Designing a Minibinder for a CsbD Family Protein

The target is a CsbD family protein from Myxococcia, possibly a single domain of it.

Target sequence: MTNKPNWWNTEHDSAWERVKSAMKRDWEQTKSDLTGNRKGKDLDQDVDDTVKQAAGKQSIPPTAMKNEPDSGKDTWDRVEEDHRYGVGARQQYGKDHNDWNDGLESKLREEWTDLRSGRTWDEVKMGVRRGWDRAKK

The starting binder is a helical protein of 88 residues: SLEEDLRFIFRLMRKFLKRFVSDEEKIDQGANVFVEAYQLYLAGKEDEAYDQLREKMRQIIGASEDLLDRFVNAFEILKELIKRRRQQ

A model of the two together, with the target as the first chain:
């Protein structure tokens, strides 16, 4: 349920598949840390684990999740698209932009708006930036 | 009320920060950074809220860029938690 930019191809899919499990675990761990395990799950996933897993330098353990995820905007299913867009953007534009900057943000905002996803740039941009950062080459 | 929300944020973020920081003064200062960021967010200054959150947490705690990303995640989730409290 995925509107994808016109430049999206199998390389971007592969880039996302490499990191998505690590990023999901990081998101769930953050929810658990913040809420005392009322949301998310304590996966023993520290920040260093996520970075190494995303870089392919550490294996990703199986993820056991709670049965009844929250329906809020903080569920992984609701934010996955944002993170995926950021990972793909790094694959596409990483040679032209070393770091997140206003020029990159303007380009990604414009392309996101053109997708007509139903969610505004302001709603997604932090997830997009996280995807960009985790996909660092 | 706003006052109740800010106290909730302070207490919640103190608990969260204890997982990463042992210095009680830095934990209190860090929790206040989240409170200030939330107030900026409510004032419609969301970009400033995130920039200030990163800058001050870096200065107060010496957090790595990767840890700062997790703090940003926490702030995203915090905003949703407060919205849900208000809708009960």
């Amino acid at each position: 349920m995925t509107n994808k930019p016109n430049w999206w191809n199998t390389e971007h899919d592969s880039a996302w598949e490499r990191v998505k499990s690590a990023m999901k675990r990081d998101w769930e761990q953050t929810k658990s840390d913040l809420t005392g395990n009322r949301k998310g799950k304590d996966l023993d996933q520290d920040v260093d684990d996520t970075v190494k897993q995303a870089a392919g330098k550490q294996s990703i353990p199986p993820t056991a999740m709670k049965n009844e995820p929250d329906s809020g905007k903080d569920t992984w299913d609701r934010v996955e698209e944002d993170h995926r867009y950021g990972v793909g953007a790094r694959q596409q534009y990483g040679k032209d932009h070393n770091d997140w900057n206003d020029g990159l943000e303007s380009k990604l905002r414009e392309e996101w708006t053109d997708l007509r996803s139903g969610r505004t740039w302001d709603e997604v941009k932090m997830g997009v930036r996280r995807g960009w950062d985790r996909a660092k080459k | 009320s706003l006052e109740e929300d800010l106290r909730f944020i302070f207490r919640l973020m103190r608990k969260f920060l204890k997982r990463f920081v042992s210095d009680e003064e830095k934990i209190d200062q860090g929790a206040n950074v989240f409170v200030e960021a939330y107030q900026l967010y409510l004032a419609g200054k969301e970009d400033e809220a995130y920039d200030q959150l990163r800058e001050k947490m870096r200065q107060i705690i010496g957090a790595s860029e990767d840890l700062l990303d997790r703090f940003v995640n926490a702030f995203e989730i915090l905003k949703e938690l407060i919205k849900r409290r208000r809708q009960q």

The largely helical site includes the target's nonpolar W27, L34, V47, V51 and M126, acidic D26, D33 and D133, and basic K39, K125, R129, R130 and R134. All structures and outcomes here are computed, and none was measured. Each variant is made from and compared with the running best, initially the starting binder.

What do E76L and R84E do on binder helix 4?

Result: The variant is predicted to bind more tightly, and both changes carry forward. L76 keeps the contact with target M126 and adds W27, a fitting nonpolar partner. E84 gives up a salt bridge to target D70 and sits near the like-charged D74, but turns repulsion from K39 into a salt bridge. Either change could be responsible.

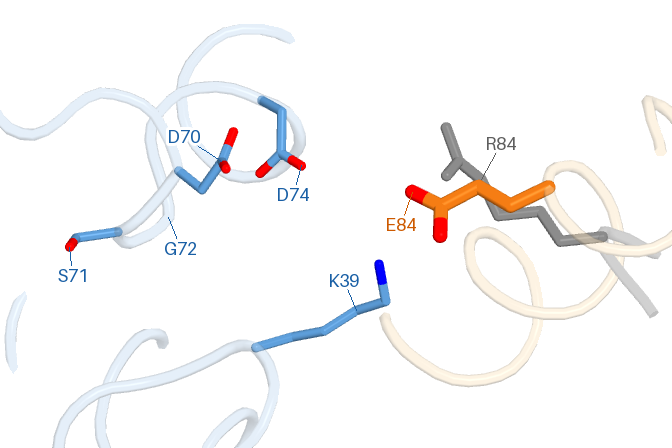
R84E near target K39, D70 and D74, with the old side chain gray, the new one orange and target residues blue. In every panel, a dashed line is a polar contact in that particular model; some don't hold up in repeat predictions, and the text doesn't count them.

How does F16I on helix 1 fare with L76E?

Result: The predicted effect is strongly negative, with no reliable binding pose. F16 had rested against target D33 and L34, and L76 against W27 and M126. The starting binder tolerated E76, so that reversal alone may not explain the collapse.

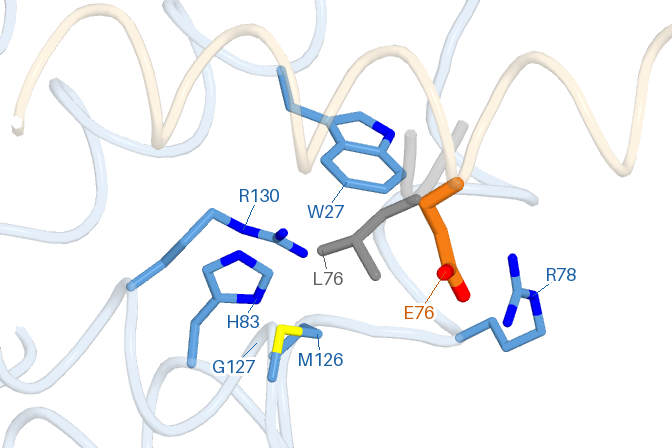
L76E near target W27, M126 and R130.

What follows from D47N on helix 3 and D69L on helix 4?

Result: This pair greatly outperforms the running best in silico and is kept. N47 loses a salt bridge to target K125 but hydrogen-bonds to E105, formerly a like-charged neighbor. L69 gives up salt bridges to target R130 and R134, lies against D133 and R134, and makes a backbone hydrogen bond with R130. Removing acids from beside target E105, D26 and D133 plausibly outweighs the lost bridges.

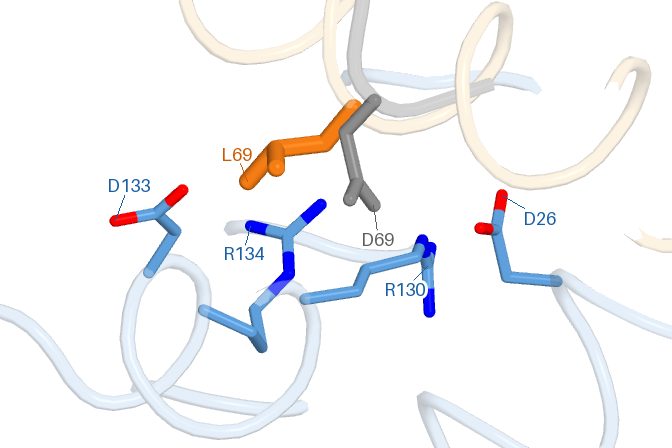
D69L among target D26, R130, D133 and R134.

What about Y50F on helix 3 with D66L on helix 4?

Result: The variant is predicted to bind far more weakly. Lacking the hydroxyl, F50 loses the hydrogen bond to target D133, and its R130 contact also goes, which may be costly. L66 adds target V47 to its V51 contact but cannot form a salt bridge with R134.

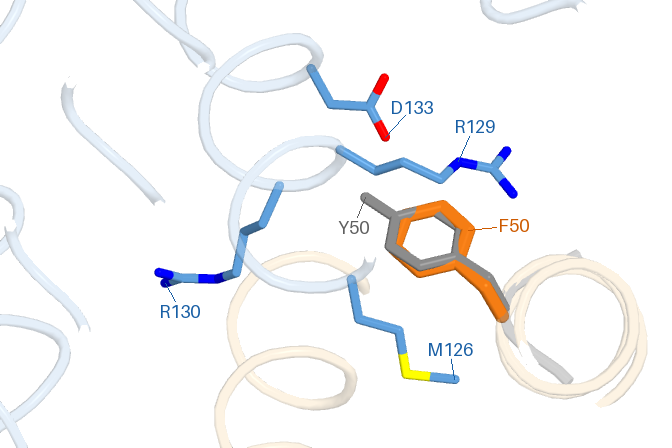
Y50F beside target M126, R129, R130 and D133.

How does the binder respond to E46P and E84Q?

Result: Predicted binding is essentially unchanged, so the running best stays. On helix 3, P46 still touches target K125 and M126, shedding both the K125 salt bridge and repulsion from D122. Q84 trades its bridge to target K39 for a hydrogen bond to D74. These exchanges may balance out.

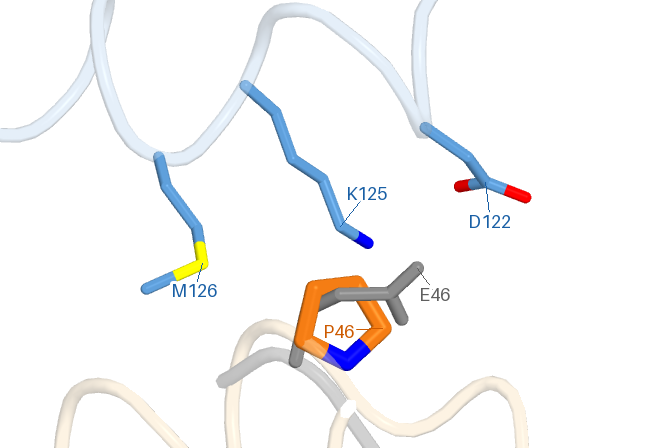
E46P near target D122, K125 and M126.

What is the effect of R19H on helix 1 with V72I and L81K on helix 4?

Result: The variant performs about the same in silico and is not kept. H19 loses the salt bridge to target D33 but still hydrogen-bonds to its backbone. I72 lies against target R130 as valine did. K81 only grazes target T35, where leucine met T35 and K39. These positions appear tolerant.

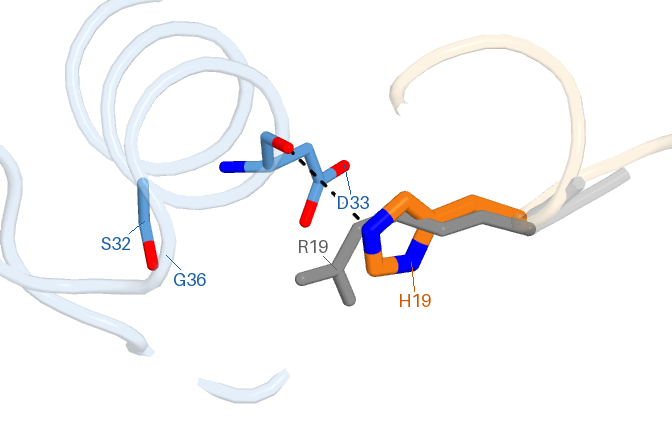
R19H beside target S32, D33 and G36.

What happens with Y41F, D66E and F75R?

Result: The changes are expected to reduce affinity sharply. On helix 2, F41 loses a faint contact with target M126. E66 touches target V47 and V51 but misses the R134 salt bridge. On helix 4, R75 scarcely reaches target M126, whose nonpolar side chain probably suits phenylalanine better.

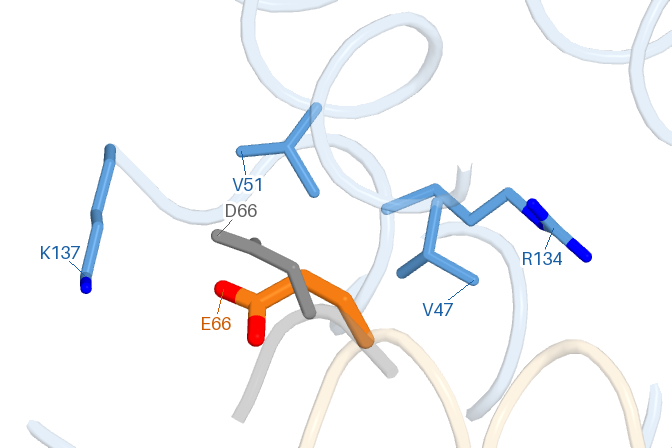
D66E near target V47, V51 and R134.

How do L69Y and F75M compare with the running best?

Result: They underperform badly in silico. Y69 only brushes target R134, losing leucine's contacts with R130 and D133, while M75 has no lasting hold on M126. Nonpolar character alone seems insufficient, and shape probably matters too.

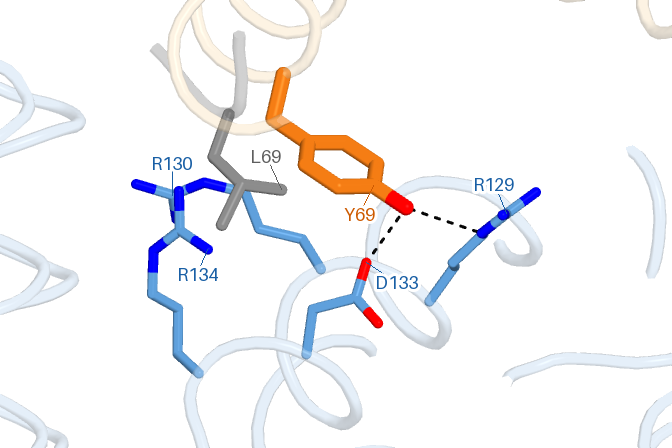
L69Y among target R129, R130, D133 and R134.

What comes of R70L, F75E and I77Y, all on helix 4?

Result: The trio is predicted to impair binding severely. L70 retains target V47, but cannot supply arginine's salt bridge to D26 or hydrogen bond to the Q45 backbone. E75 loses target M126. The bulkier Y77 keeps target W27, K31 and L34 but loses T30. Any of these could contribute.

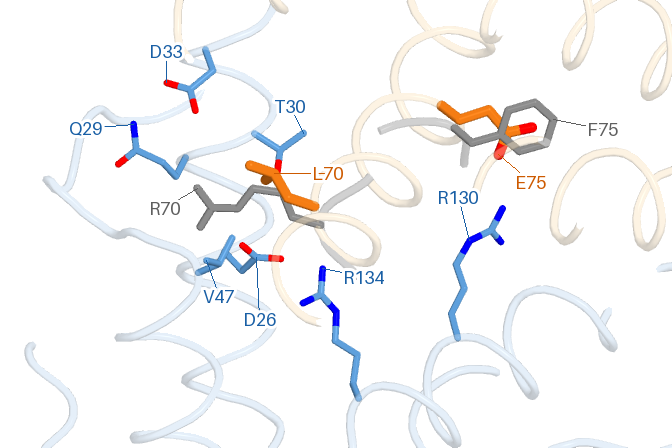
R70L and F75E with target D26, T30, V47 and R130.

What do D51E, L69W and N73H do together?

Result: The predicted effect is negative. On helix 3, E51 loses the salt bridge to target R129. W69 reaches target M126 and R129 and hydrogen-bonds to D133, but leaves R134. On helix 4, H73 exchanges hydrogen bonds to target D26 and T30 for one to R130. The new contacts apparently fail to repay the losses.

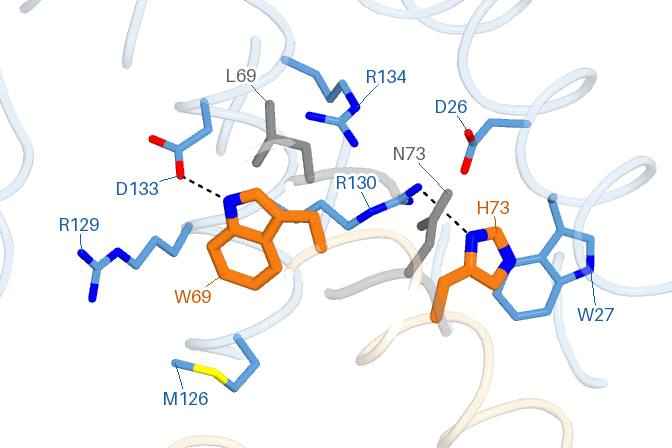
N73H and L69W with target D26, W27, M126, R130 and D133.

How does the combination E46L, Y50Q and I77K fare?

Result: It is predicted to bind much more weakly, and no dependable pose emerges. E46 had paired with target K125, though the proline variant managed without that bridge. Likelier causes are removing the Y50 ring from target M126, R129 and R130, or placing a charge at 77 beside target W27, L34 and the positive K31.

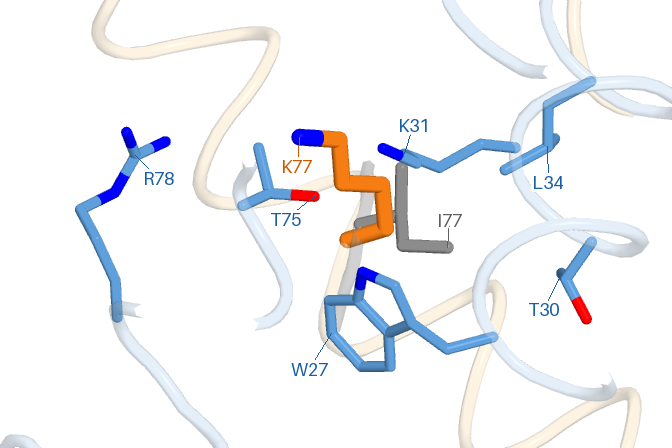
I77K near target W27, K31 and L34, with the variant laid onto the earlier design's pose.

What about Y50K with R70S?

Result: A large drop in affinity is expected, and the binder has no clear placement. K50 would bring positive charge toward target R129 and R130, where tyrosine fitted. Serine is probably too short to replace R70's links to target D26 and Q45.

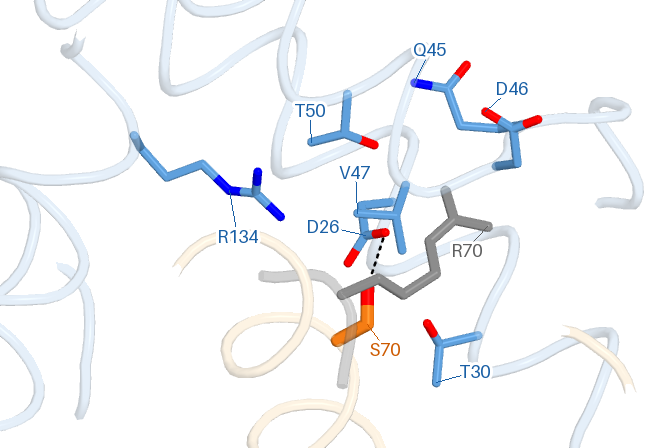
R70S near target D26, Q45, D46 and V47.

What follows from N73L and L76K?

Result: The pair is predicted to impair binding greatly. L73 still meets target W27, T30 and R130, but its side chain cannot hydrogen-bond to D26 or T30. K76 keeps target W27 and M126 as neighbors, though its charge likely suits them poorly. Binder E46 also loses its packing against target K125 and M126.

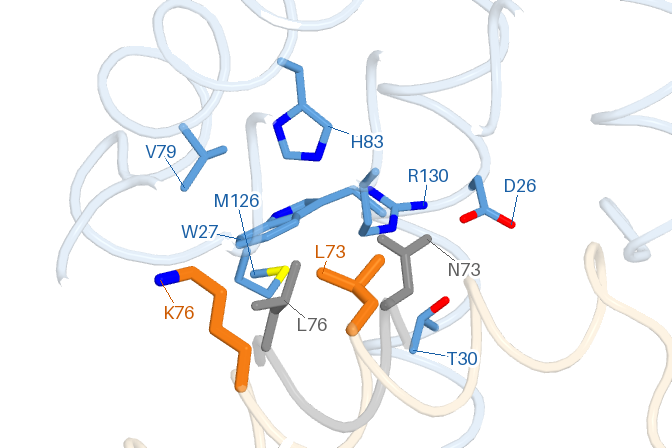
N73L and L76K with target D26, W27, T30 and M126.

How do N47R, N73M and A74K perform?

Result: They heavily underperform in silico, yielding no trustworthy pose. N47 had hydrogen-bonded to target E105 and N73 to D26 and T30, while the small A74 on helix 4 sat against L34. Lost hydrogen bonds and crowding are plausible causes, but no new contacts are available to confirm them.

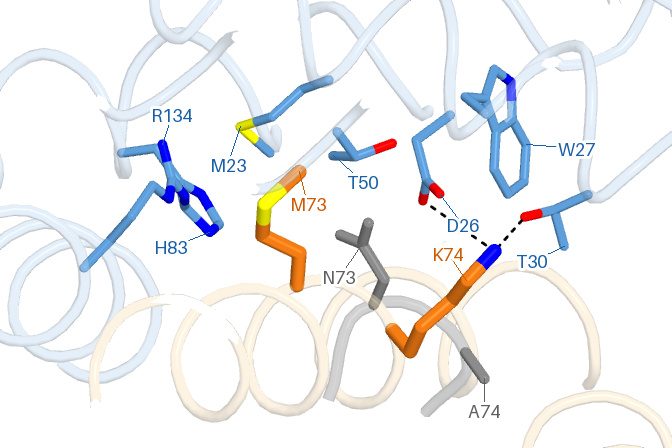
N73M and A74K near target D26, W27 and T30.

What happens with the charge reversals E46R and R70E?

Result: The variant is predicted to bind far more weakly. R46 loses target K125 and M126. E70 gains salt bridges to target R130 and R134 but now faces the like-charged D26, and binder N73 comes away from target W27 and T30. The new bridges may come at the cost of the surrounding fit.

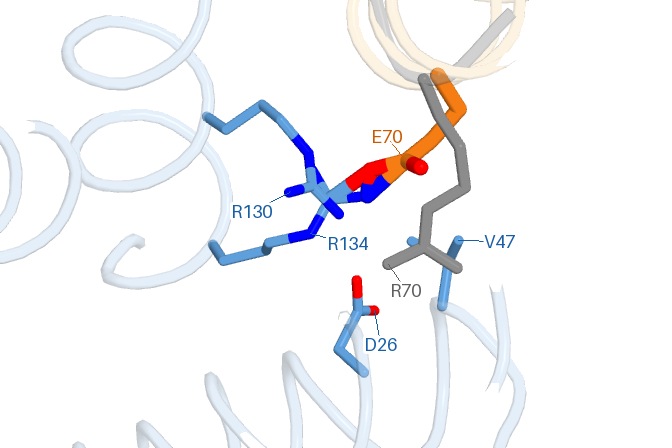
R70E among target D26, V47, R130 and R134, with the old binder laid onto the new pose.

What is the effect of R19K, N73D and L76K?

Result: These changes are expected to reduce affinity. K19 touches target D33 without arginine's salt bridge or hydrogen bond. D73 pairs with target R130 but loses its hydrogen bonds and puts an acid beside D26, probably a poor match. K76 makes only glancing contact with target W27, M126 and G127.

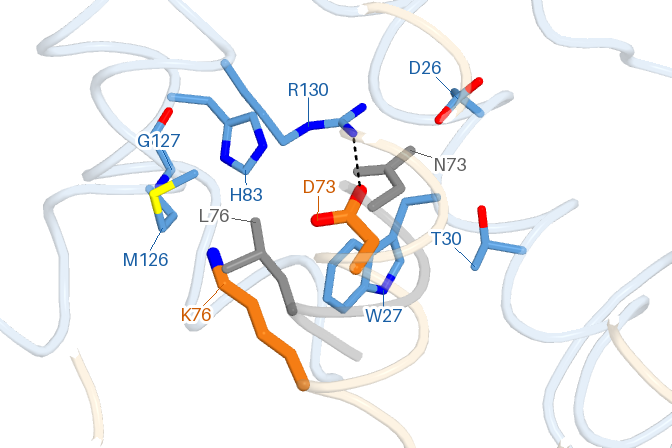
N73D and L76K with target D26, W27, M126 and R130.

What do M13L and F20M on helix 1 do with D66G?

Result: The variant is predicted to improve binding and becomes the running best. L13 meets target L34 as methionine did, and neither residue at 20 has a steady target contact. G66 loses the salt bridge to target R134, while binder L67 gains V47 and binder A74 leaves L34. Glycine may allow a closer approach, but the contacts do not clearly explain the gain.

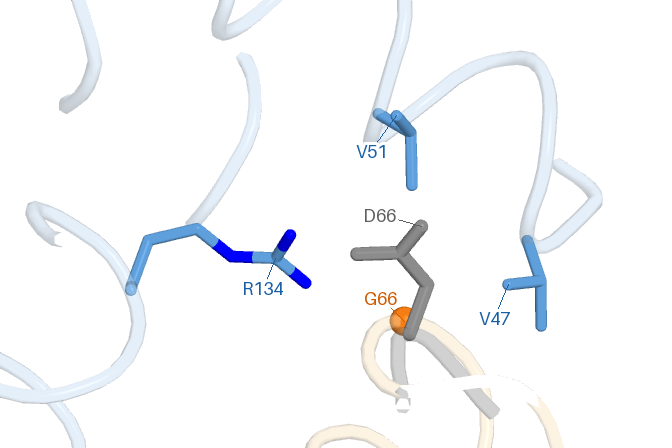
D66G near target V47, V51 and R134.

The best design overall carries M13L, F20M, D47N, D66G, D69L, E76L and R84E. It has a confidently modelled interface and is predicted to bind far more tightly than the starting binder.

Final sequence: SLEEDLRFIFRLLRKFLKRMVSDEEKIDQGANVFVEAYQLYLAGKENEAYDQLREKMRQIIGASEGLLLRFVNAFLILKELIKERRQQ

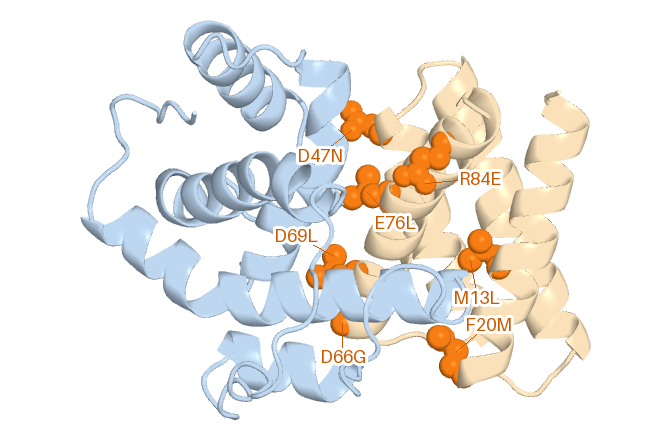
The final complex, with the target pale blue, the binder pale orange and side chains that differ from the start as orange spheres.

What does this target want from a binder? Every variant combined changes, so preferences at single positions are inferences. The predictions favor nonpolar side chains over the target's W27, L34 and M126, supplied by binder L12, L13, F16, F75, L76 and I77. They also favor specific polar partners: binder Y50 for target D133, R70 for D26 and the Q45 backbone, N73 for D26 and T30, and N47 for E105. Leucine suits binder position 69, and glycine fares better at 66 than leucine or glutamate, while 19, 46, 72, 81 and 84 allow some variation.

The predictions disfavor charges at binder positions 75 to 77, aromatic rings at 69, acids beside target D26, and replacement of binder Y50, R70 or N73. A new salt bridge seems of little value if it costs the close packing and hydrogen bonds around it.